Substitutions in a nanobody against a Sorangium Nif11 domain-containing protein

Target, the Nif11 domain-containing protein from Sorangium (possibly one domain of it): MTSKKSEAELIGRAVVDSSFRQQLLADPERTIEAEGYDVGAETLQRIRDAATSTPEAVDAAISAAAREGGVGM

Starting nanobody, numbered sequentially along the chain: DVQLVESGGGLVQPGGSLRLSCAASGFTSSINTMSWFRQAPGKEREFIGAIHWLFGTTYYADSEKGRFTISRDNSKNTLYLQMNSLRPEDTAVYYCAAALTLDYSDPSDFDYWGQGTLVTVSS

The two are predicted to dock like this:
Amino acid sequence: MTSKKSEAELIGRAVVDSSFRQQLLADPERTIEAEGYDVGAETLQRIRDAATSTPEAVDAAISAAAREGGVGM
Amino acid sequence: DVQLVESGGGLVQPGGSLRLSCAASGFTSSINTMSWFRQAPGKEREFIGAIHWLFGTTYYADSEKGRFTISRDNSKNTLYLQMNSLRPEDTAVYYCAAALTLDYSDPSDFDYWGQGTLVTVSS
């Protein structure tokens, strides 16, 4: 019996939880599997590519995401 | 490969509005960032703003004063720039750019560029 968390839940947690975010970007596939998320192939590839960004770019994206959509995932 | 094609440029009077479009085609699922830049004659290419696909968030240059809005149409892989209250100093070639990563404010961060579309603001 498998109950997986959604893609939206993954993205929302990555915005607000810095420890989880660092883990996700370091090893996206392993983190997604270990934490039980259901993630489409396109989103997985975007996370992999995002993981190669500068730390400053990641911080800016997270800060903007927290500000714009940033409550209540 | 990704191909970007801008459209919507033209001649407009001061105070007018234009909406620019940037259509992305090819392997667009690899794009994380799309941006608008502009370049006026004799000036360096200037960052206007960007959108991140993964988070759906937008960014504007610090110098942007709220007259321009960036948006997207997910069903068509199209980026828009809505420009309002246009002034002669907005006259420039406007460029769309795309990157695989979240890096966004420096032209060197972008792997794909459109050909540009000319906006002329004049009486």
């Amino acid at each position: 019996m498998t109950s997986k968390k959604s893609e939206a839940e993954l993205i929302g947690r990555a915005v607000v939880d810095s420890s989880f975010r660092q883990q996700l970007l370091a090893d996206p596939e392993r983190t997604i599997e270990a934490e039980g998320y259901d993630v489409g192939a396109e989103t997985l590839q975007r996370i992999r590519d995002a993981a190669t960004s500068t730390p400053e770019a990641v911080d800016a994206a997270i800060s903007a995401a927290a500000r714009e959509g940033g409550v209540g995932m | 490969d990704v191909q970007l094609v801008e459209s919507g440029g033209g001649l407009v009077q001061p105070g007018g509005s234009l909406r620019l479009s940037c259509a992305a085609s090819g392997f667009t699922s690899s794009i994380n960032t799309m941006s608008w830049f502009r370049q006026a004659p004799g000036k360096e290419r200037e960052f206007i703003g960007a959108i991140h696909w993964l988070f759906g968030t937008t960014y504007y240059a610090d110098s942007e004063k709220g007259r321009f809005t960036i948006s997207r149409d997910n069903s068509k892989n199209t980026l828009y720039l809505q420009m309002n209250s246009l002034r002669p100093e907005d006259t420039a070639v406007y460029y769309c750019a795309a990157a695989l990563t979240l890096d966004y404010s420096d032209p060197s961060d972008f792997d794909y560029w459109g050909q540009g579309t000319l906006v002329t603001v004049s009486s």

All structures and outcomes here were predicted by computation, and none was measured in an assay.

1. The first candidate carried H52F in CDR2, where the binder's His52 rested against target Ala61. The substitution seemed to help predicted binding, and this candidate became the running best. Phe52 touched both Ala60 and Ala61 of the target, probably because a nonpolar ring suited this alanine-rich helix. Nearby, binder Leu102 traded its packing against target Ser53 for Ala61, binder Tyr104 reached target Ala57, and binder Tyr59 lost a hydrogen bond to the target's Ala61 backbone.

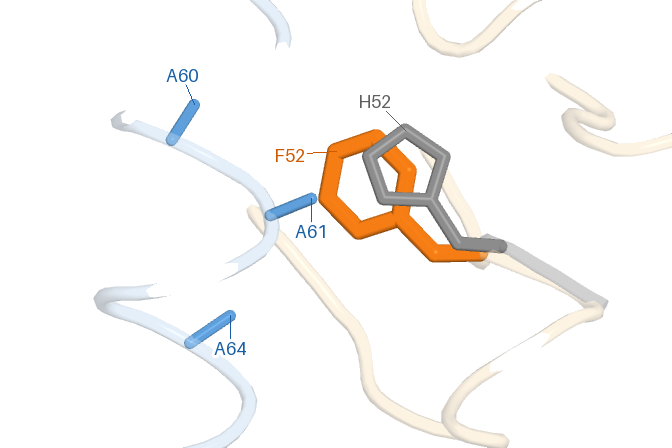
H52F beside target Ala60, Ala61 and Ala64, with the old side chain gray, the new one orange and target residues blue. The close-ups each come from a single predicted structure, whose polar contacts are dashed; a bond that most other predictions lack is treated as absent in the text.

2. Y104D replaced the CDR3 tyrosine that lay against target Ala57 and Ala60. What it did, basically, was reduce predicted binding sharply, and it was dropped. No reliable bound arrangement emerged. Aspartate likely put a charge where a broad ring had covered two methyl groups.

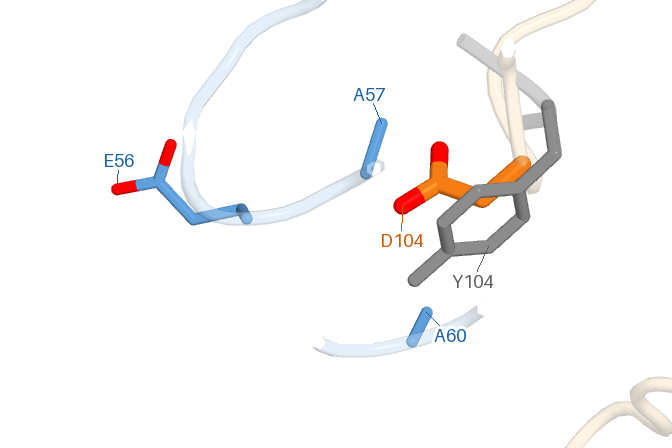
Y104D beside target Glu56, Ala57 and Ala60.

3. Y104P exchanged the same ring over target Ala57 and Ala60 for proline. One would expect this variant to bind far more weakly than the running best, which stayed in place. Its position on the target was uncertain. Proline lacks tyrosine's reach and restricts the backbone, and either could have mattered.

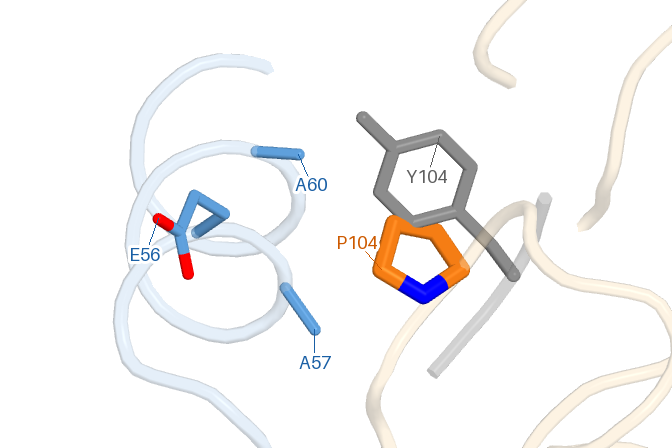
Y104P laid onto the earlier design's pose, near target Glu56, Ala57 and Ala60.

4. This candidate combined S30T and Y104R. In CDR1, Ser30 only grazed target Gln45, Arg46 and Asp49, while binder Tyr104 covered target Ala57 and Ala60. Judged against the running best, the pair conferred greatly diminished predicted binding and was discarded. The complex could not be modelled confidently. Losing the tyrosine was a plausible cause, though neither substitution was tested alone.

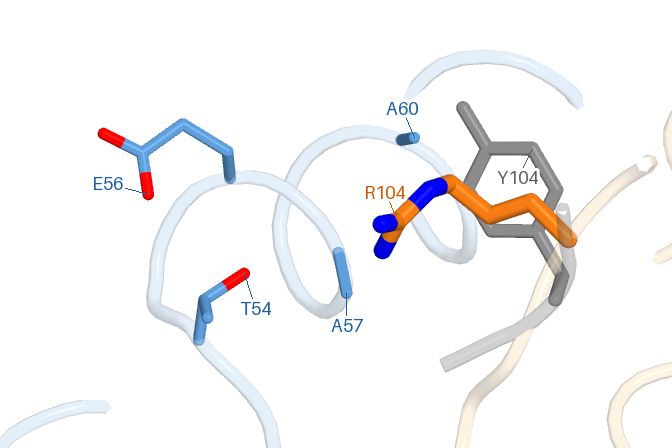
Y104R beside target Thr54, Glu56, Ala57 and Ala60.

5. L100E and L102G both altered CDR3. Leu100 brushed target Asp49, whereas Leu102 nestled among target Ala50, Ala57, Val58 and Ala61, its backbone hydrogen-bonded to target Ser53. The pair seemed to hurt predicted binding badly and was not kept. No dependable pose was found. Glycine may have vacated a hydrophobic patch, or glutamate may have repelled the target's aspartate.

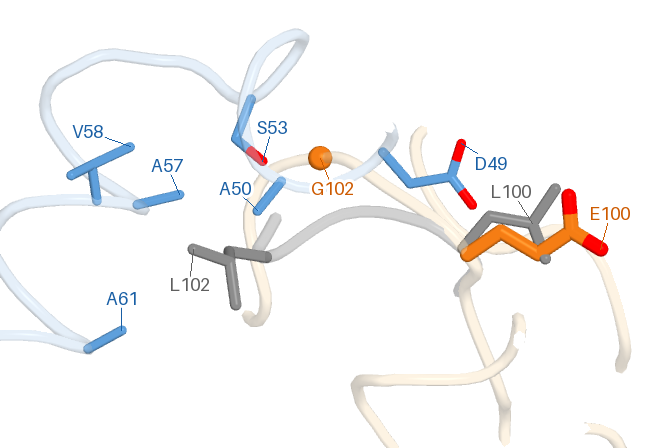
L100E and L102G laid onto the earlier pose, near target Asp49, Ala50, Ser53, Ala57, Val58 and Ala61.

6. T101Y changed the CDR3 threonine that leaned on target Ser53. Its effect was to cut predicted binding steeply, so threonine stayed. The new contacts could not be established, but the ring was perhaps too bulky for this spot.

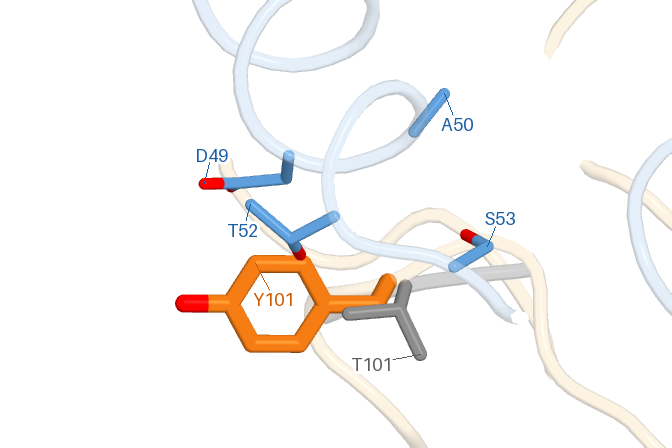
T101Y laid onto the earlier pose, near target Asp49, Ala50, Thr52 and Ser53.

7. F52W was paired with T101Y, replacing the binder residues that met target Ala60 and Ala61, and target Ser53, respectively. One would expect far weaker binding than with the running best, and the pair was set aside. Its placement was unreliable. Because T101Y alone had caused a large drop, the effect of tryptophan remained unknown.

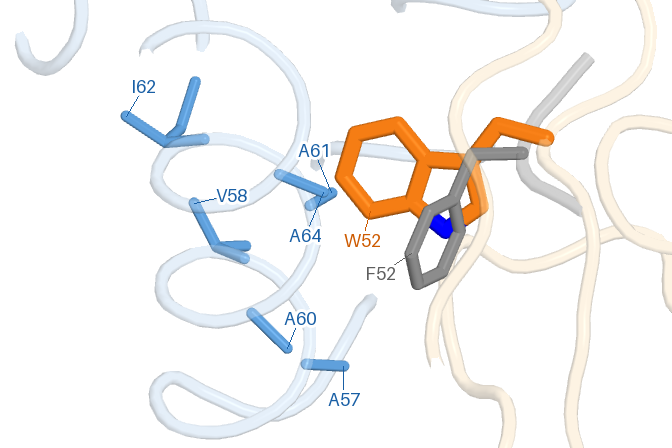
F52W laid onto the earlier pose, near target residues including Ala60, Ala61 and Ala64.

8. F27W came together with L102Y. Phe27 in CDR1 had no consistent target contact, while binder Leu102 occupied the patch around target Val58. Relative to the running best, the pair conferred much poorer predicted binding and was rejected. No trustworthy complex resulted. Tyrosine may have crowded the patch, although tryptophan could also have disturbed CDR1.

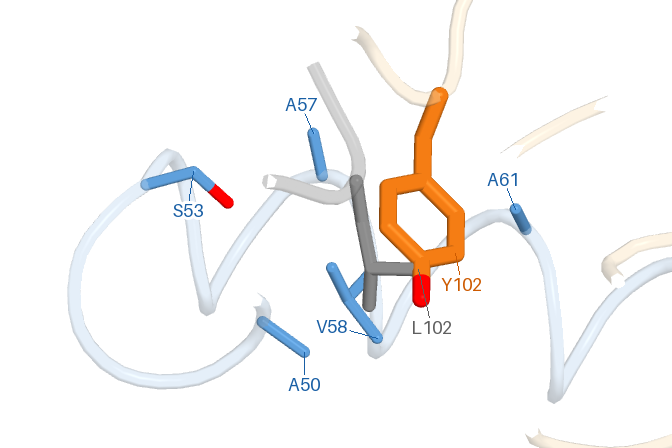
L102Y among target Ala50, Ser53, Ala57, Val58 and Ala61.

9. N32D altered the CDR1 asparagine that lay against target Arg46 and hydrogen-bonded to its backbone. It seemed to hurt predicted binding and was not retained. Binder Asp32 still touched that arginine and formed a salt bridge with it, but lost the backbone bond and pressed against the negative target Asp49. The missing hydrogen-bond donor and the repulsion probably outweighed the salt bridge.

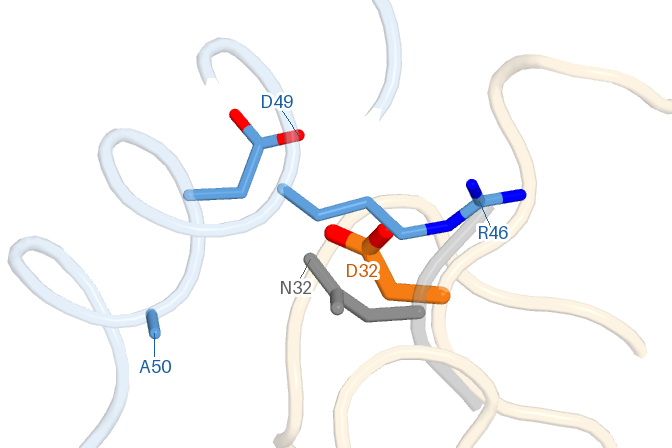
N32D beside target Arg46, Asp49 and Ala50.

10. F52I put a branched aliphatic side chain in place of the CDR2 ring on target Ala60 and Ala61. What it did was reduce predicted binding greatly, so phenylalanine remained. Ile52 made no consistent target contact. In CDR3, Asp103 lost its packing against target Ser53 and Tyr104 against target Ala57, though Leu102 regained packing against that serine. Hydrophobicity without the ring's reach was apparently insufficient.

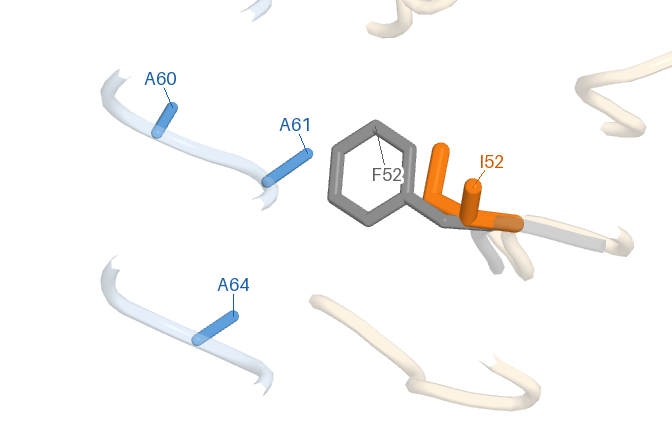
F52I beside target Ala60, Ala61 and Ala64.

11. T101G removed the CDR3 side chain resting on target Ser53. One would expect this variant to bind more weakly than the running best, and it was passed over. Glycine only skimmed target Asp49 and Ser53. Together with T101Y, this suggested that the position needed a side chain of modest size.

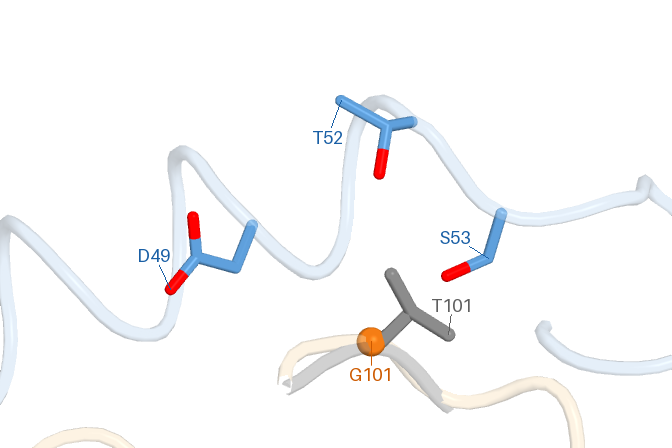
T101G beside target Asp49, Thr52 and Ser53.

12. F52Y added a hydroxyl to the binder's ring over target Ala60 and Ala61. Judged against the running best, it conferred far weaker predicted binding and was dropped. The binding geometry was unresolved. The hydroxyl may have found neither room nor a hydrogen-bond partner.

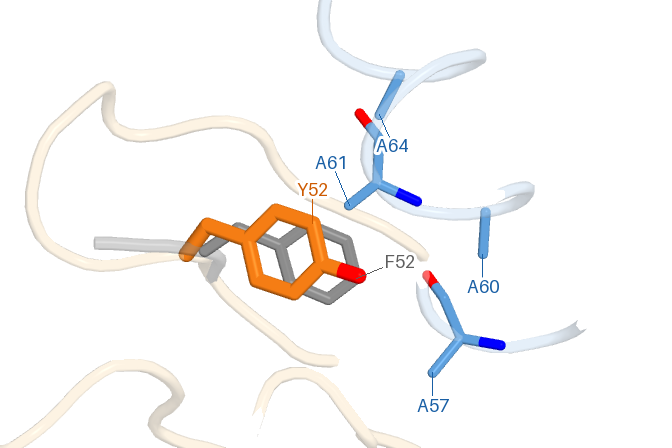
F52Y laid onto the earlier pose, near target Ala57, Ala60, Ala61 and Ala64.

13. L102N and Y104K replaced two CDR3 residues that together covered target Ala50, Ala57, Val58, Ala60 and Ala61. The pair seemed to damage predicted binding severely and was discarded. No convincing pose emerged. An amide and a charged amine probably suited this nonpolar surface poorly, though their effects could not be separated.

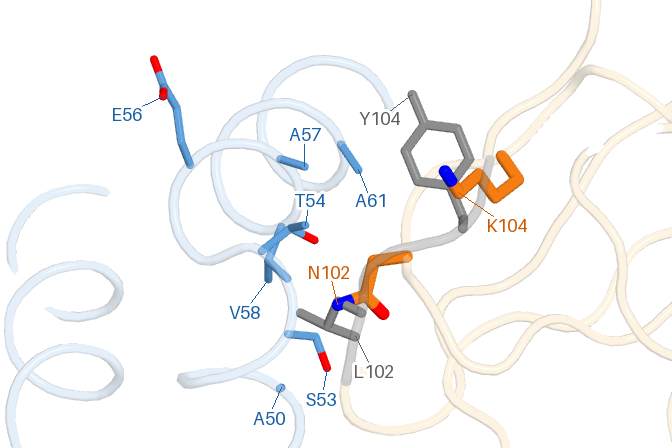
L102N and Y104K near target residues including Ala50, Glu56, Ala57, Val58 and Ala61.

14. N32Q accompanied T57V. Binder Asn32 bonded to the backbone of target Arg46, and Thr57 in CDR2 touched target Ala64, Ala65 and Glu68. Their joint effect was to lower predicted binding sharply, and neither was kept. The interface could not be defined reliably. Glutamine's extra length or the loss of threonine's hydroxyl might have been responsible.

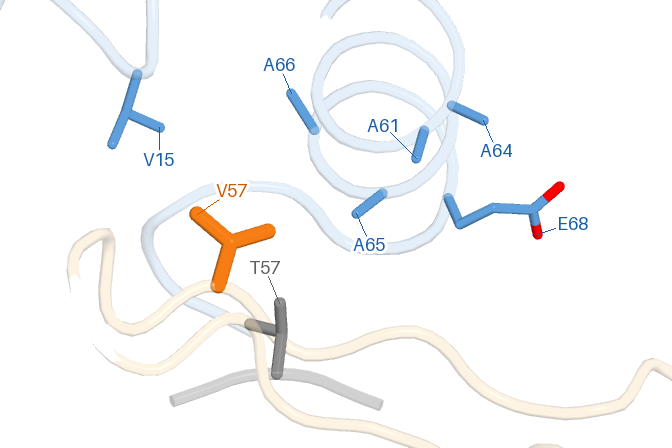
T57V near target residues including Ala64, Ala65 and Glu68.

15. N32L swapped the binder's amide at target Arg46 for a nonpolar group of similar size. One would expect much weaker binding than with the running best, so asparagine stayed. The variant had no well-defined placement. Leucine's side chain, like aspartate's, cannot donate a hydrogen bond, which again suggested that the bond to the target backbone mattered.

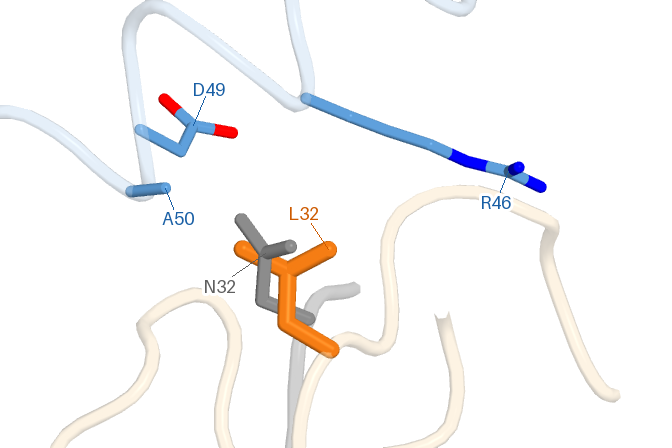
N32L beside target Arg46, Asp49 and Ala50.

16. I31Q was combined with N32L in CDR1. Both original residues hydrogen-bonded to target Arg46, the isoleucine through its own backbone. Against the running best, the pair conferred greatly reduced predicted binding and was set aside. The contacts were again uncertain. N32L alone had sufficed for a large loss, and glutamine evidently did not rescue it.

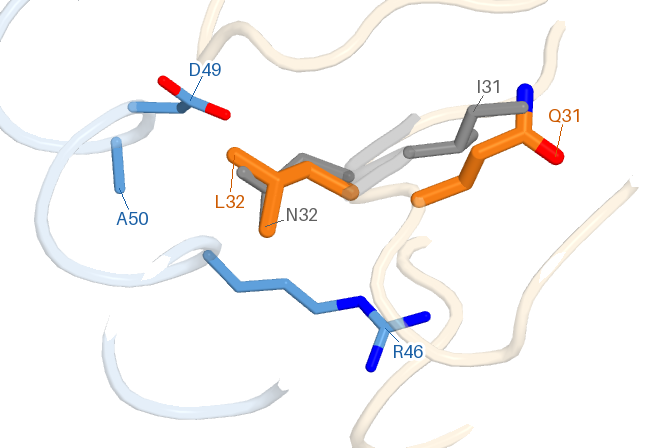
I31Q and N32L laid onto the earlier pose, near target Arg46, Asp49 and Ala50.

17. F55I changed the CDR2 ring seated among target Ile11, Val15, Ala61, Ile62 and Ala65. It seemed to hurt predicted binding and was not adopted. Ile55 kept only the alanine contacts, and binder Trp53 no longer lay against target Arg46. The smaller side chain probably could not span the hydrophobic surface between the target's helices.

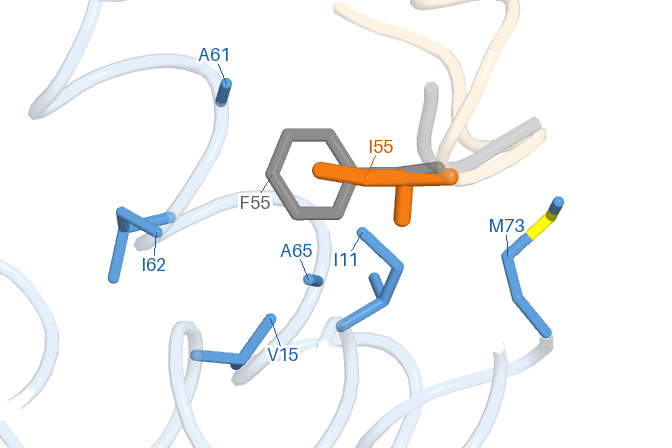
F55I among target Ile11, Val15, Ala61, Ile62, Ala65 and Met73.

18. W53F and T58M both altered CDR2. Trp53 rested on target Arg46, while Thr58 only grazed target Ala64, Arg67 and Glu68. What the pair did was boost predicted binding, making this candidate the running best. Phe53 merely brushed target Arg46, Met58 lightly touched target Ala64 and Glu68, and binder Phe52 lost its packing against target Ala60. These contacts did not explain the gain, and neither substitution could be credited alone.

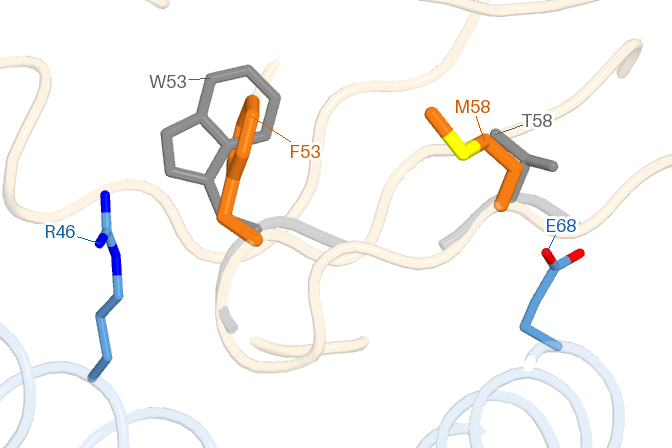
W53F and T58M with target Arg46 and Glu68.

The best design overall carried H52F, W53F and T58M. It was predicted to bind far better than the starting nanobody, with moderate confidence in the modelled interface.

Final sequence: DVQLVESGGGLVQPGGSLRLSCAASGFTSSINTMSWFRQAPGKEREFIGAIFFLFGTMYYADSEKGRFTISRDNSKNTLYLQMNSLRPEDTAVYYCAAALTLDYSDPSDFDYWGQGTLVTVSS

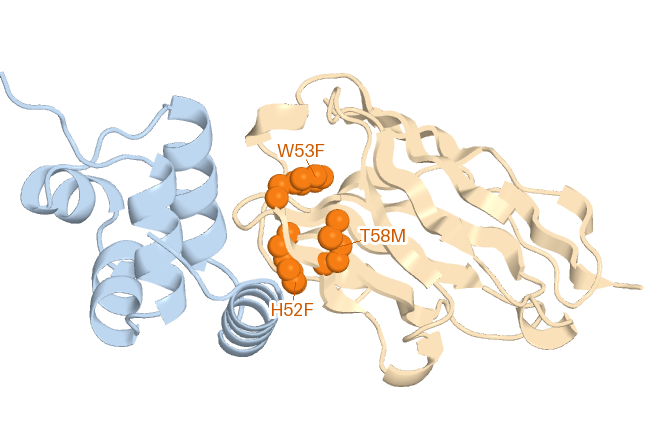
The whole final complex, with the target pale blue, the binder pale orange and the side chains changed by H52F, W53F and T58M as orange spheres.

The predictions favored a binder that covered the target's nonpolar helical surfaces with hydrophobic side chains of fitting shape. In CDR2, that meant Phe52 against target Ala61 and Phe55 reaching target Ile11, Val15 and Ile62. Isoleucine replaced neither ring well, and tyrosine was disfavored at position 52. Binder Leu54, Thr57 and Tyr59 added contacts but were never varied alone, and Phe53 and Met58 were favored as a pair.

In CDR3, the predictions favored Tyr104 over target Ala57 and Ala60, and the compact Thr101 against target Ser53. Binder Leu102 also appeared important around target Val58, although it was only changed alongside other positions. Polar anchoring came from binder Asn32, whose amide bonded to the backbone of target Arg46, from the CDR1 backbone at that same arginine, and from the unvaried binder Asp103 at target Thr54.

The predictions argued against aspartate or proline at binder position 104, a large ring or glycine at 101, and loss of the hydrogen-bond donor at 32, even in exchange for a salt bridge.